The target is proteinase inhibitor I13 from Corchorus, a member of the potato inhibitor I family, and the sequence used here may be just one domain of the protein. The site spans part of a helix, a hydrophobic stretch of strand and a loop rich in polar and acidic residues.

Target sequence: MSSYQDGGKSSCQETVVEKEETVKENRDFDDGKKRSWPELKGENVEIAKATILKERPDVYVVVLPEGAPWTMDYRSNRVRLAVNEKDQVVNVPVIG

The binder is a nanobody, which starts as: QVQLQESGGGLVQSGGSLRLSCAASRNILSLRSTGWYRQAPGNQRELVASITRDGSPVYVDSVKGRFTISRDIAENTVYLQMNSLNPEDTAVYYCKGTERTSFALIDYWGKGTQVTVSS

This is the structural model for those sequences.
């Protein structure tokens, strides 16, 4: 019987084209879901949190002081805000 | 650690007014912000109004022109004046205080006070 390649994860075809087609046909990859809030940079943090949660109730918001270190992990349902001493958001909020 | 105690809730007819108070256990100027949230049955807790340490208020759109957040620094108390109340304002109202450290923002919550607006 065929011995199978152990590194099946090394499929040489990244299938970028299939990702494109999949995105067109599969809403689970969020063609219509907002993932970034550039308009909230500079906004009051409480208003920014409220806006994000109203538009995406499936995410959670983490608020950190400007300059605090961030973890290097990725979360598909997290939005992080960095805020200055005037409670203004200093980053562009994005899912990650 | 900060203790927050709300008062002033109750039953009021549509069109009426209530004033909520939130007493803090320490100087409210030691907090970066204080504010009010509300939660109706079956809903998530939502922002109503917040005031930063410098005294700048912010409001969600649904309450602008009807609600006013204010504070009395000497009494360590934050207020929410609620005018032109309607049944959609029925909720438990929570006081929130936020403390800033170099590494985190720490939220403190009161236990809540019920506001019921009858039609």
């Amino acid at each position: 019987m065929s011995s199978y390649q152990d590194g099946g994860k090394s499929s040489c075809q990244e299938t970028v084209v299939e990702k494109e087609e999949t995105v067109k046909e599969n809403r689970d990859f969020d063609d219509g879901k907002k993932r970034s809030w550039p308009e909230l940079k500079g906004e009051n943090v409480e208003i920014a949190k409220a806006t994000i949660l109203k538009e995406r109730p499936d995410v959670y918001v983490v608020v950190l002081p400007e300059g605090a270190p961030w973890t290097m992990d990725y979360r598909s349902n997290r939005v992080r805000l960095a805020v200055n001493e005037k409670d203004q958001v200093v980053n562009v909020p994005v899912i990650g | 650690q900060v203790q927050l105690q709300e008062s002033g809730g109750g039953l009021v007819q549509s069109g009426g007014s209530l004033r909520l108070s939130c007493a803090a256990s320490r100087n409210i100027l030691s907090l970066r912000s204080t504010g009010w949230y509300r939660q109706a049955p079956g809903n998530q807790r939502e922002l109503v109004a917040s005031i930063t340490r410098d005294g700048s208020p912010v409001y969600v759109d649904s309450v602008k022109g009807r609600f006013t957040i204010s504070r009395d620094i000497a009494e360590n108390t934050v207020y929410l004046q609620m005018n032109s109340l309607n049944p959609e304002d029925t909720a438990v109202y929570y006081c929130k205080g936020t403390e800033r450290t170099s590494f985190a923002l720490i939220d403190y919550w009161g236990k809540g006070t019920q506001v019921t607006v009858s039609s």

Residues are numbered sequentially along each chain, with no antibody scheme. None of these nanobodies has been made or tested, so both the structures and the effects on binding are predictions.

On the target, the helix carries Glu46, Ile47 and Ala50, the hydrophobic patch includes Val63, Leu64, Pro65 and Val83, and the polar loop runs from Asn84 to Asp87. Each variant is built on the best design so far, the current lead, and compared with it.

The first mutation is p.Ser33Lys in CDR1, where the serine only grazes the target's Asp87. The variant scores far below the starting design and is dropped. It yields no reliable model of the complex, so contacts cannot explain the loss. One possibility is that a long lysine does not fit here, even with an acid nearby.

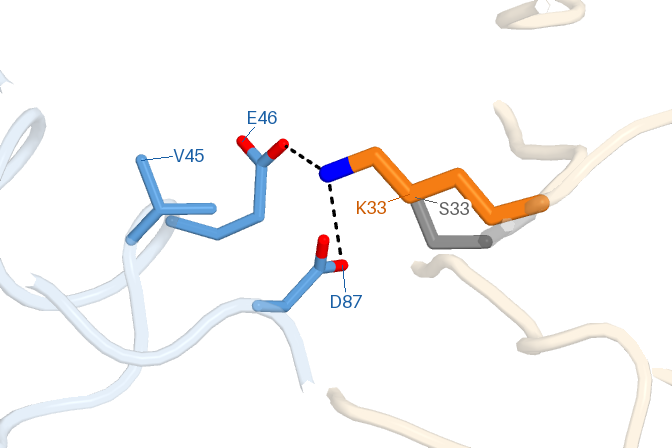
The p.Ser33Lys mutation, with the old side chain in gray, the new one in orange and the target's Val45, Glu46 and Asp87 in blue. Only one of the repeated predictions is pictured each time, with dashes for its possible hydrogen bonds; the discussion ignores those that don't recur across predictions.

In CDR3, p.Arg100Ser replaces an arginine that rests against the target's Pro65, Asn84 and Glu85 and hydrogen-bonds to the backbone of Val83 and Asn84. It comes out ahead in the prediction and becomes the current lead. The serine hardly reaches Pro65, but other binder residues engage the polar loop: Arg32 hydrogen-bonds to the Asn84 backbone, Ser33 bonds to Asp87, and Arg53 forms a salt bridge with Glu85. Some packing against the target's helix is lost. Perhaps Arg32 and Arg100 compete for the same stretch of loop, and removing one lets the other settle.

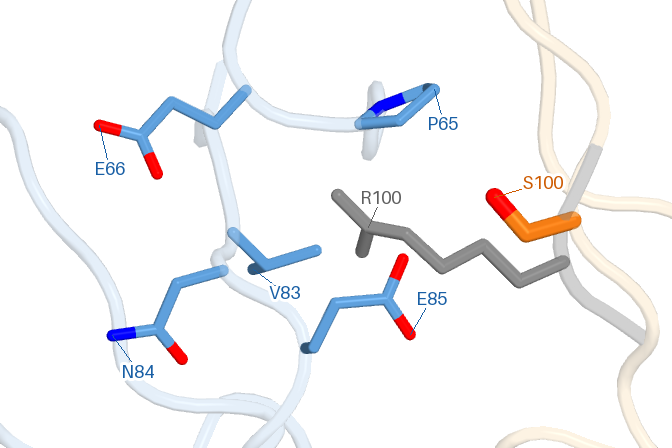
The p.Arg100Ser mutation beside the target's Pro65, Val83, Asn84 and Glu85.

Next, p.Arg32Gln changes that CDR1 arginine, which has a salt bridge to the target's Asp87 as well as its bond to the Asn84 backbone. The result is a better predicted binder, and it takes over as the current lead. Glutamine keeps the backbone bond, hydrogen-bonds to Asp87 and lies against Glu85, while the binder's Thr52 gains contact with the target's Lys86. An amide can both donate and accept hydrogen bonds, which may suit this loop better than a longer, charged group.

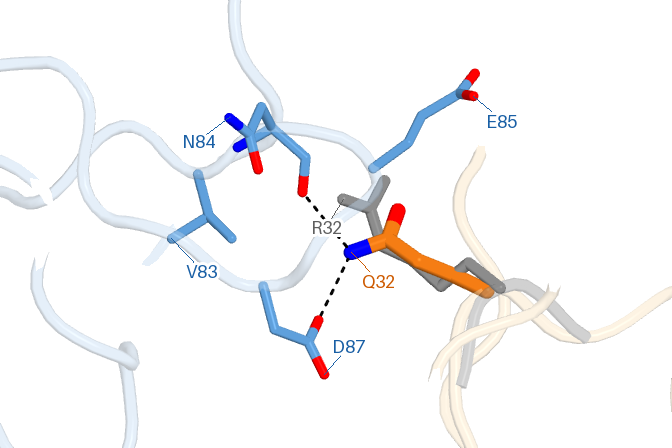
The p.Arg32Gln mutation near the target's Asn84, Glu85 and Asp87, with the old binder laid onto the new pose.

With Gln32 and Ser100 in place, p.Ala104Leu enlarges a CDR3 residue that just brushes the target's Pro65. It is predicted to be harmless but no help, and is not kept. Leucine makes the same faint contact, so its extra carbons apparently find little to cover.

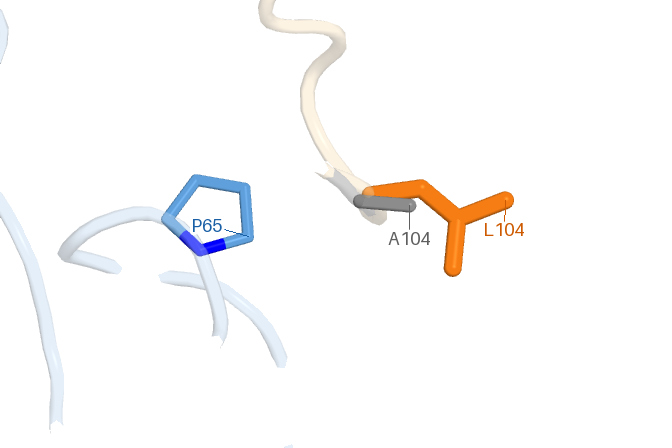
The p.Ala104Leu mutation and the target's Pro65.

One position back, p.Phe103Leu replaces a ring that skims the target's Leu64, Pro65, Ala68 and Pro69. The variant scores about level with the current lead, which stays. Leucine settles against Pro69, but that contact seems to be worth little.

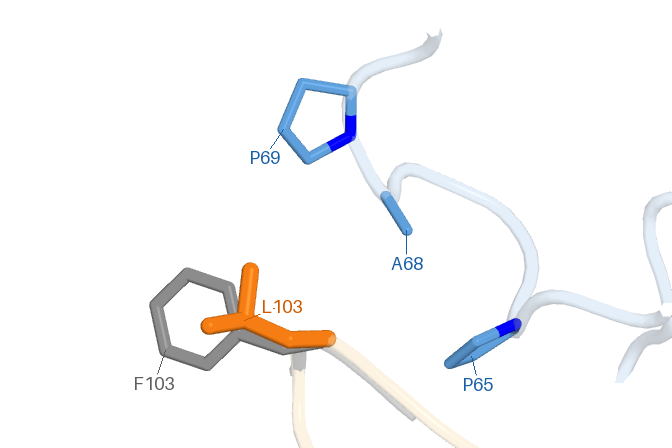
The p.Phe103Leu mutation beside the target's Pro65, Ala68 and Pro69.

The next variant combines p.Thr52Ser, p.Phe103Leu and p.Ala104Leu. The CDR2 threonine leans on the target's Lys86, and the two CDR3 residues make glancing contacts around its Pro65. The trio comes out even in the prediction and is set aside. Ser52 hydrogen-bonds to the target's Asp87, and both leucines stay at the margin. Contacts with the helix shift, and the binder loses the links from Ser33 to Asp87 and from Arg53 to Glu85, so gains and losses may cancel.

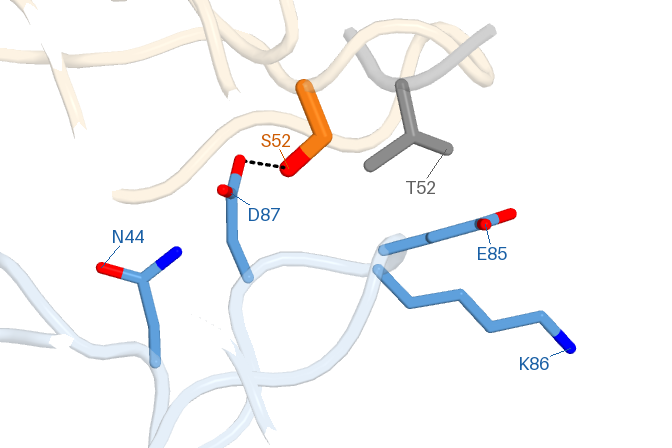
The p.Thr52Ser mutation among the target's Asn44, Glu85, Lys86 and Asp87.

With p.Phe103Tyr, a hydroxyl is added to the ring that hovers near the target's Leu64, Pro65, Ala68 and Pro69. The prediction hardly moves, and phenylalanine stays. Tyrosine grazes the first three of these, and its hydroxyl finds no partner on the target.

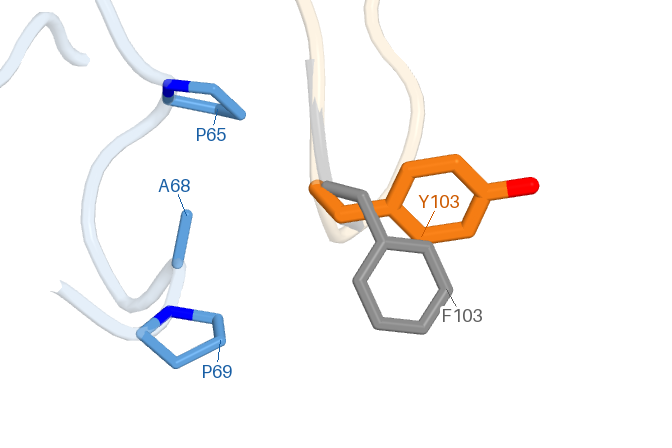
The p.Phe103Tyr mutation with the target's Pro65, Ala68 and Pro69.

Its CDR3 neighbor, in light contact with the target's Pro65 and Ala68, is changed by p.Ser102Thr. This is neither superior nor inferior by the score, and the current lead is unchanged. Threonine touches the same residues just as lightly, probably too distant for its added methyl group to matter.

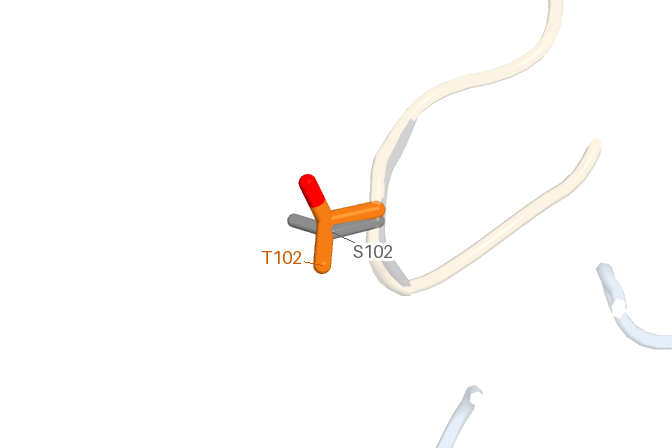
The p.Ser102Thr mutation, with no target residue close enough to be drawn.

The mutation p.Ala104Lys puts a positive charge where alanine brushes the target's Pro65. It scores about the same as the current lead and is not carried forward. Lysine engages no more than alanine or leucine does, suggesting that this side chain points mostly into solvent.

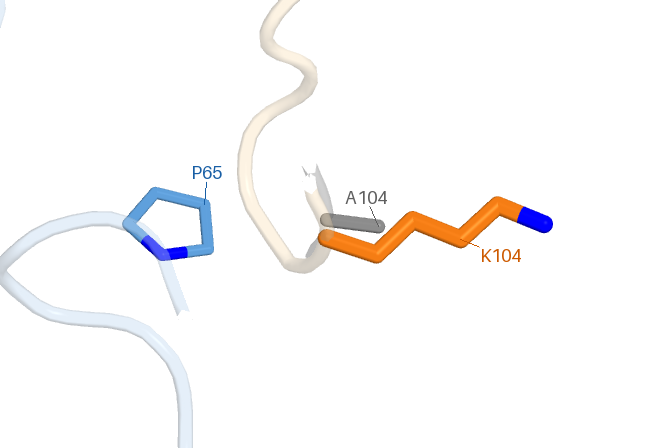
The p.Ala104Lys mutation near the target's Pro65.

Three mutations then arrive together: p.Gln32Met, p.Arg53Tyr and p.Leu105Gly. Gln32 hydrogen-bonds to the target's Asn84 backbone and Asp87, Arg53 in CDR2 pairs with its Glu85, and Leu105 in CDR3 covers its Val63 and Pro65. The variant is a far poorer predicted binder and is discarded. It cannot be placed on the target with confidence. Removing an amide, a charge and a hydrophobic side chain at once plausibly loosens two parts of the interface, but no single mutation can be blamed.

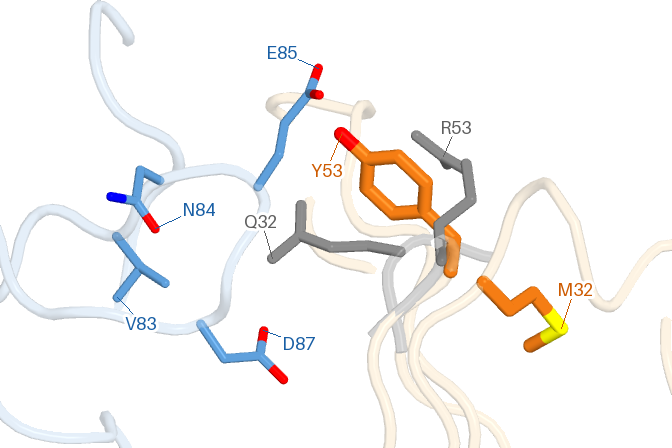
The p.Gln32Met and p.Arg53Tyr mutations, laid onto the earlier design's pose, near the target's Val83, Asn84, Glu85 and Asp87.

Another trio is p.Thr52Ser, p.Ser100Arg and p.Ala104Leu. Thr52 rests on the target's Lys86, while Ser100 and Ala104 scarcely reach its Pro65. This variant scores far above the current lead and replaces it, with all three mutations carried forward.

The restored Arg100 again lies against the target's Pro65, Asn84 and Glu85 and bonds to the backbone of Val83 and Asn84. Ser52 hydrogen-bonds to Asp87, and Leu104 remains peripheral. Elsewhere in the binder, Gln32 packs closer to Asp87, Tyr37 trades packing for a hydrogen bond with Glu46, and Leu47 reaches Ala50, while Ser33 and Arg53 lose their links to the polar loop.

Why might an arginine be welcome now, when removing it helped earlier? Binder position 32 has since become glutamine, which may share the Asn84 backbone with Arg100 more easily than a second arginine can. The other two mutations brought no gain in an earlier combination, which fits that reading, though this variant does not separate the three.

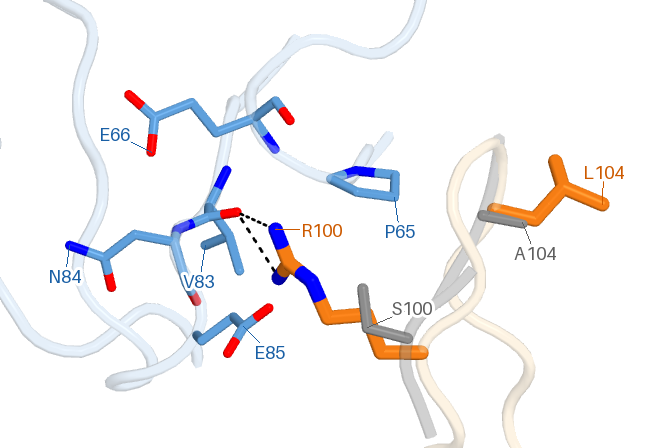
The p.Ser100Arg and p.Ala104Leu mutations beside the target's Pro65, Val83, Asn84 and Glu85.

On this background, p.Gln32Lys replaces the amide that bonds to the target's Asn84 backbone and Asp87 and lies against Glu85. It comes out behind in the prediction, so glutamine stays. Lysine forms a salt bridge with Asp87 and touches Val83, but gives up the backbone bond and the Glu85 contact. As with arginine here, a complementary charge seems to count for less than glutamine's fit.

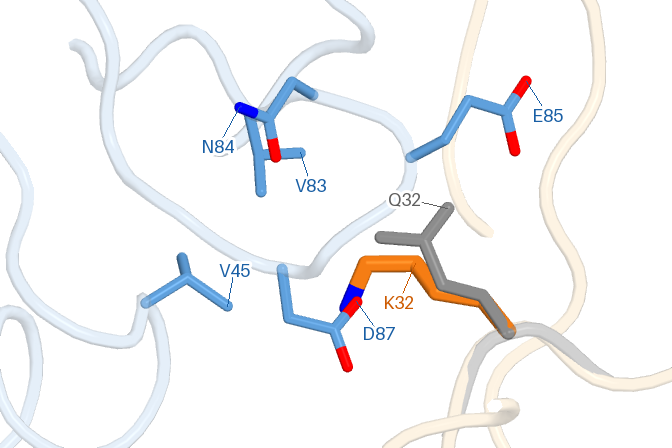
The p.Gln32Lys mutation among the target's Val83, Asn84, Glu85 and Asp87.

The following variant joins p.Gln32Lys with p.Phe103Leu and p.Leu105Phe. In the current lead, Gln32 holds the polar loop, Phe103 now rests on the target's Pro69, and Leu105 sits on its Val63, Pro65 and Val83. The combination is far inferior by the score and is dropped. Lys32 makes only the salt bridge to Asp87, Leu103 draws back from Pro69, and Phe105 adds contact with Leu64. The binder's Arg100 gains a salt bridge to Glu85 but stops packing against Asn84. The larger ring may disturb the fit, compounding the cost of lysine, but it is never tried alone.

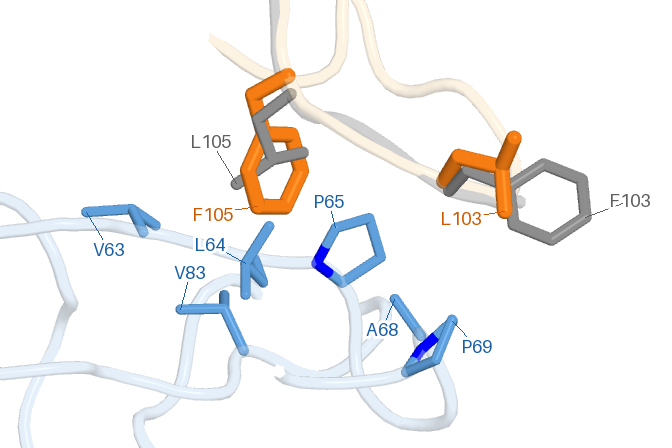
The p.Leu105Phe and p.Phe103Leu mutations with the target's Val63, Leu64, Pro65, Pro69 and Val83.

By itself, p.Leu105Ile reshapes the side chain covering the target's Val63, Pro65 and Val83. It is predicted to be harmless, with no gain, and leucine is retained. Isoleucine holds the same contacts and adds Leu64, so the patch appears to accept either aliphatic shape.

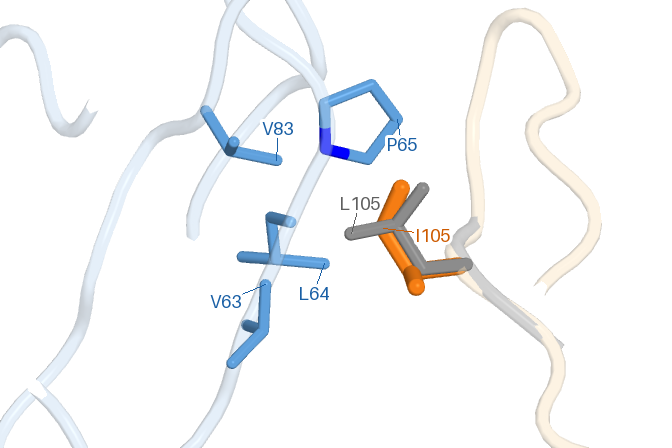
The p.Leu105Ile mutation over the target's Val63, Leu64, Pro65 and Val83.

Now p.Phe103Leu is tried alone on this lead, where the ring lies against the target's Pro69. The variant scores on a par with the current lead and is not adopted. Leucine also rests on Pro69, so that contact does not seem to need an aromatic ring.

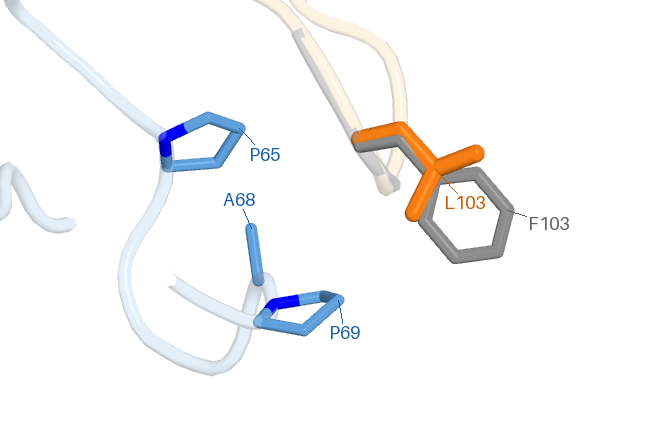
The p.Phe103Leu mutation next to the target's Pro65, Ala68 and Pro69.

With p.Arg100Gln, a shorter, neutral side chain replaces the arginine that spans the target's Pro65, Asn84 and Glu85 and bonds to the Val83 and Asn84 backbone. It is predicted to be very harmful, and arginine stays. Glutamine keeps only the contact with Pro65. This suggests that, with Gln32 and Ser52 present, the design relies heavily on arginine's reach and backbone hydrogen bonds, although the starting design did better without it.

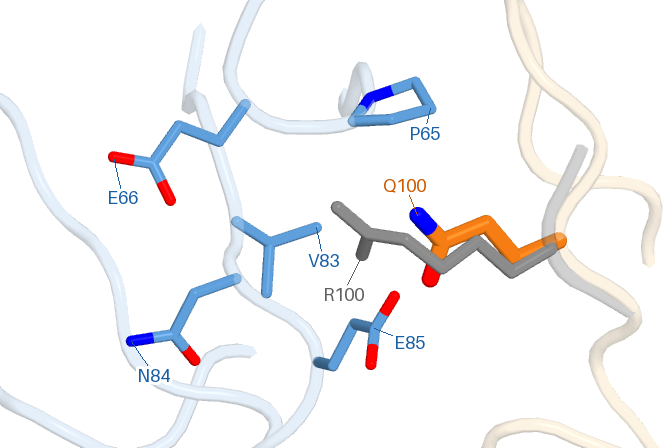
The p.Arg100Gln mutation near the target's Pro65, Val83, Asn84 and Glu85.

The mutation p.Phe103Asn swaps the ring on the target's Pro69 for a small polar group. It comes out about even in the prediction, leaving the current lead in place. Asparagine only skims Leu64, Pro65, Ala68 and Pro69, another sign that packing at this edge contributes little.

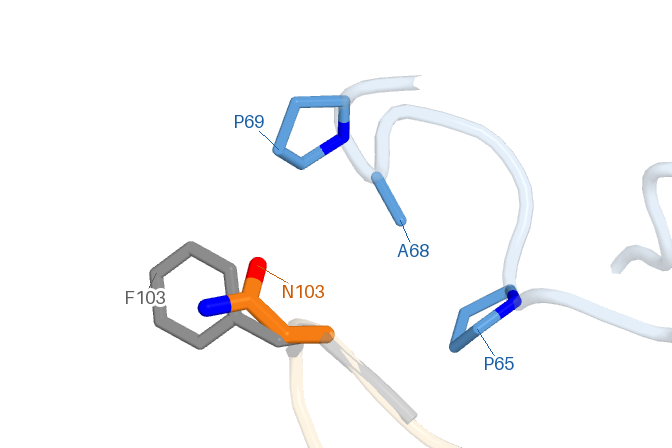
The p.Phe103Asn mutation beside the target's Pro65, Ala68 and Pro69.

The best design overall carries p.Arg32Gln, p.Thr52Ser and p.Ala104Leu, with Arg100 removed and later restored. It is a far better predicted binder than the start, and its interface is modelled with confidence.

Final sequence: QVQLQESGGGLVQSGGSLRLSCAASRNILSLQSTGWYRQAPGNQRELVASISRDGSPVYVDSVKGRFTISRDIAENTVYLQMNSLNPEDTAVYYCKGTERTSFLLIDYWGKGTQVTVSS

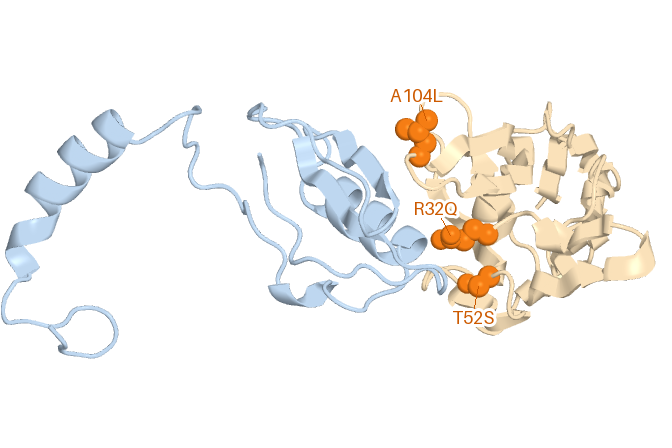
The whole final complex, with the target in pale blue, the binder in pale orange and the side chains that differ from the start as orange spheres.

The predictions favor a binder that meets the target's polar loop with well-placed hydrogen bonds. That means glutamine at binder position 32, reaching the Asn84 backbone and Asp87, together with arginine at 100, reaching the backbone of Val83 and Asn84. Serine at 52 adds a bond to Asp87, though its own contribution is not isolated. Over the hydrophobic patch, they favor leucine or isoleucine at 105. The target's helix is held by the binder's Tyr37, Leu47, Ser50, Val58 and Lys96, including a hydrogen bond and a salt bridge to Glu46, but these positions are never varied. Binder positions 102 to 104 tolerate every single substitution tried and offer little gain.

The predictions disfavor lysine at binder position 32 or 33, despite the nearby acid, and replacing Arg100 with glutamine in the final design. Arginines at both 32 and 100 also look like a poor pairing. Glycine and phenylalanine at 105 deserve caution, although each appears only alongside other mutations. On this acidic loop, side chains that reach the backbone and leave room for each other seem to matter more than added positive charge.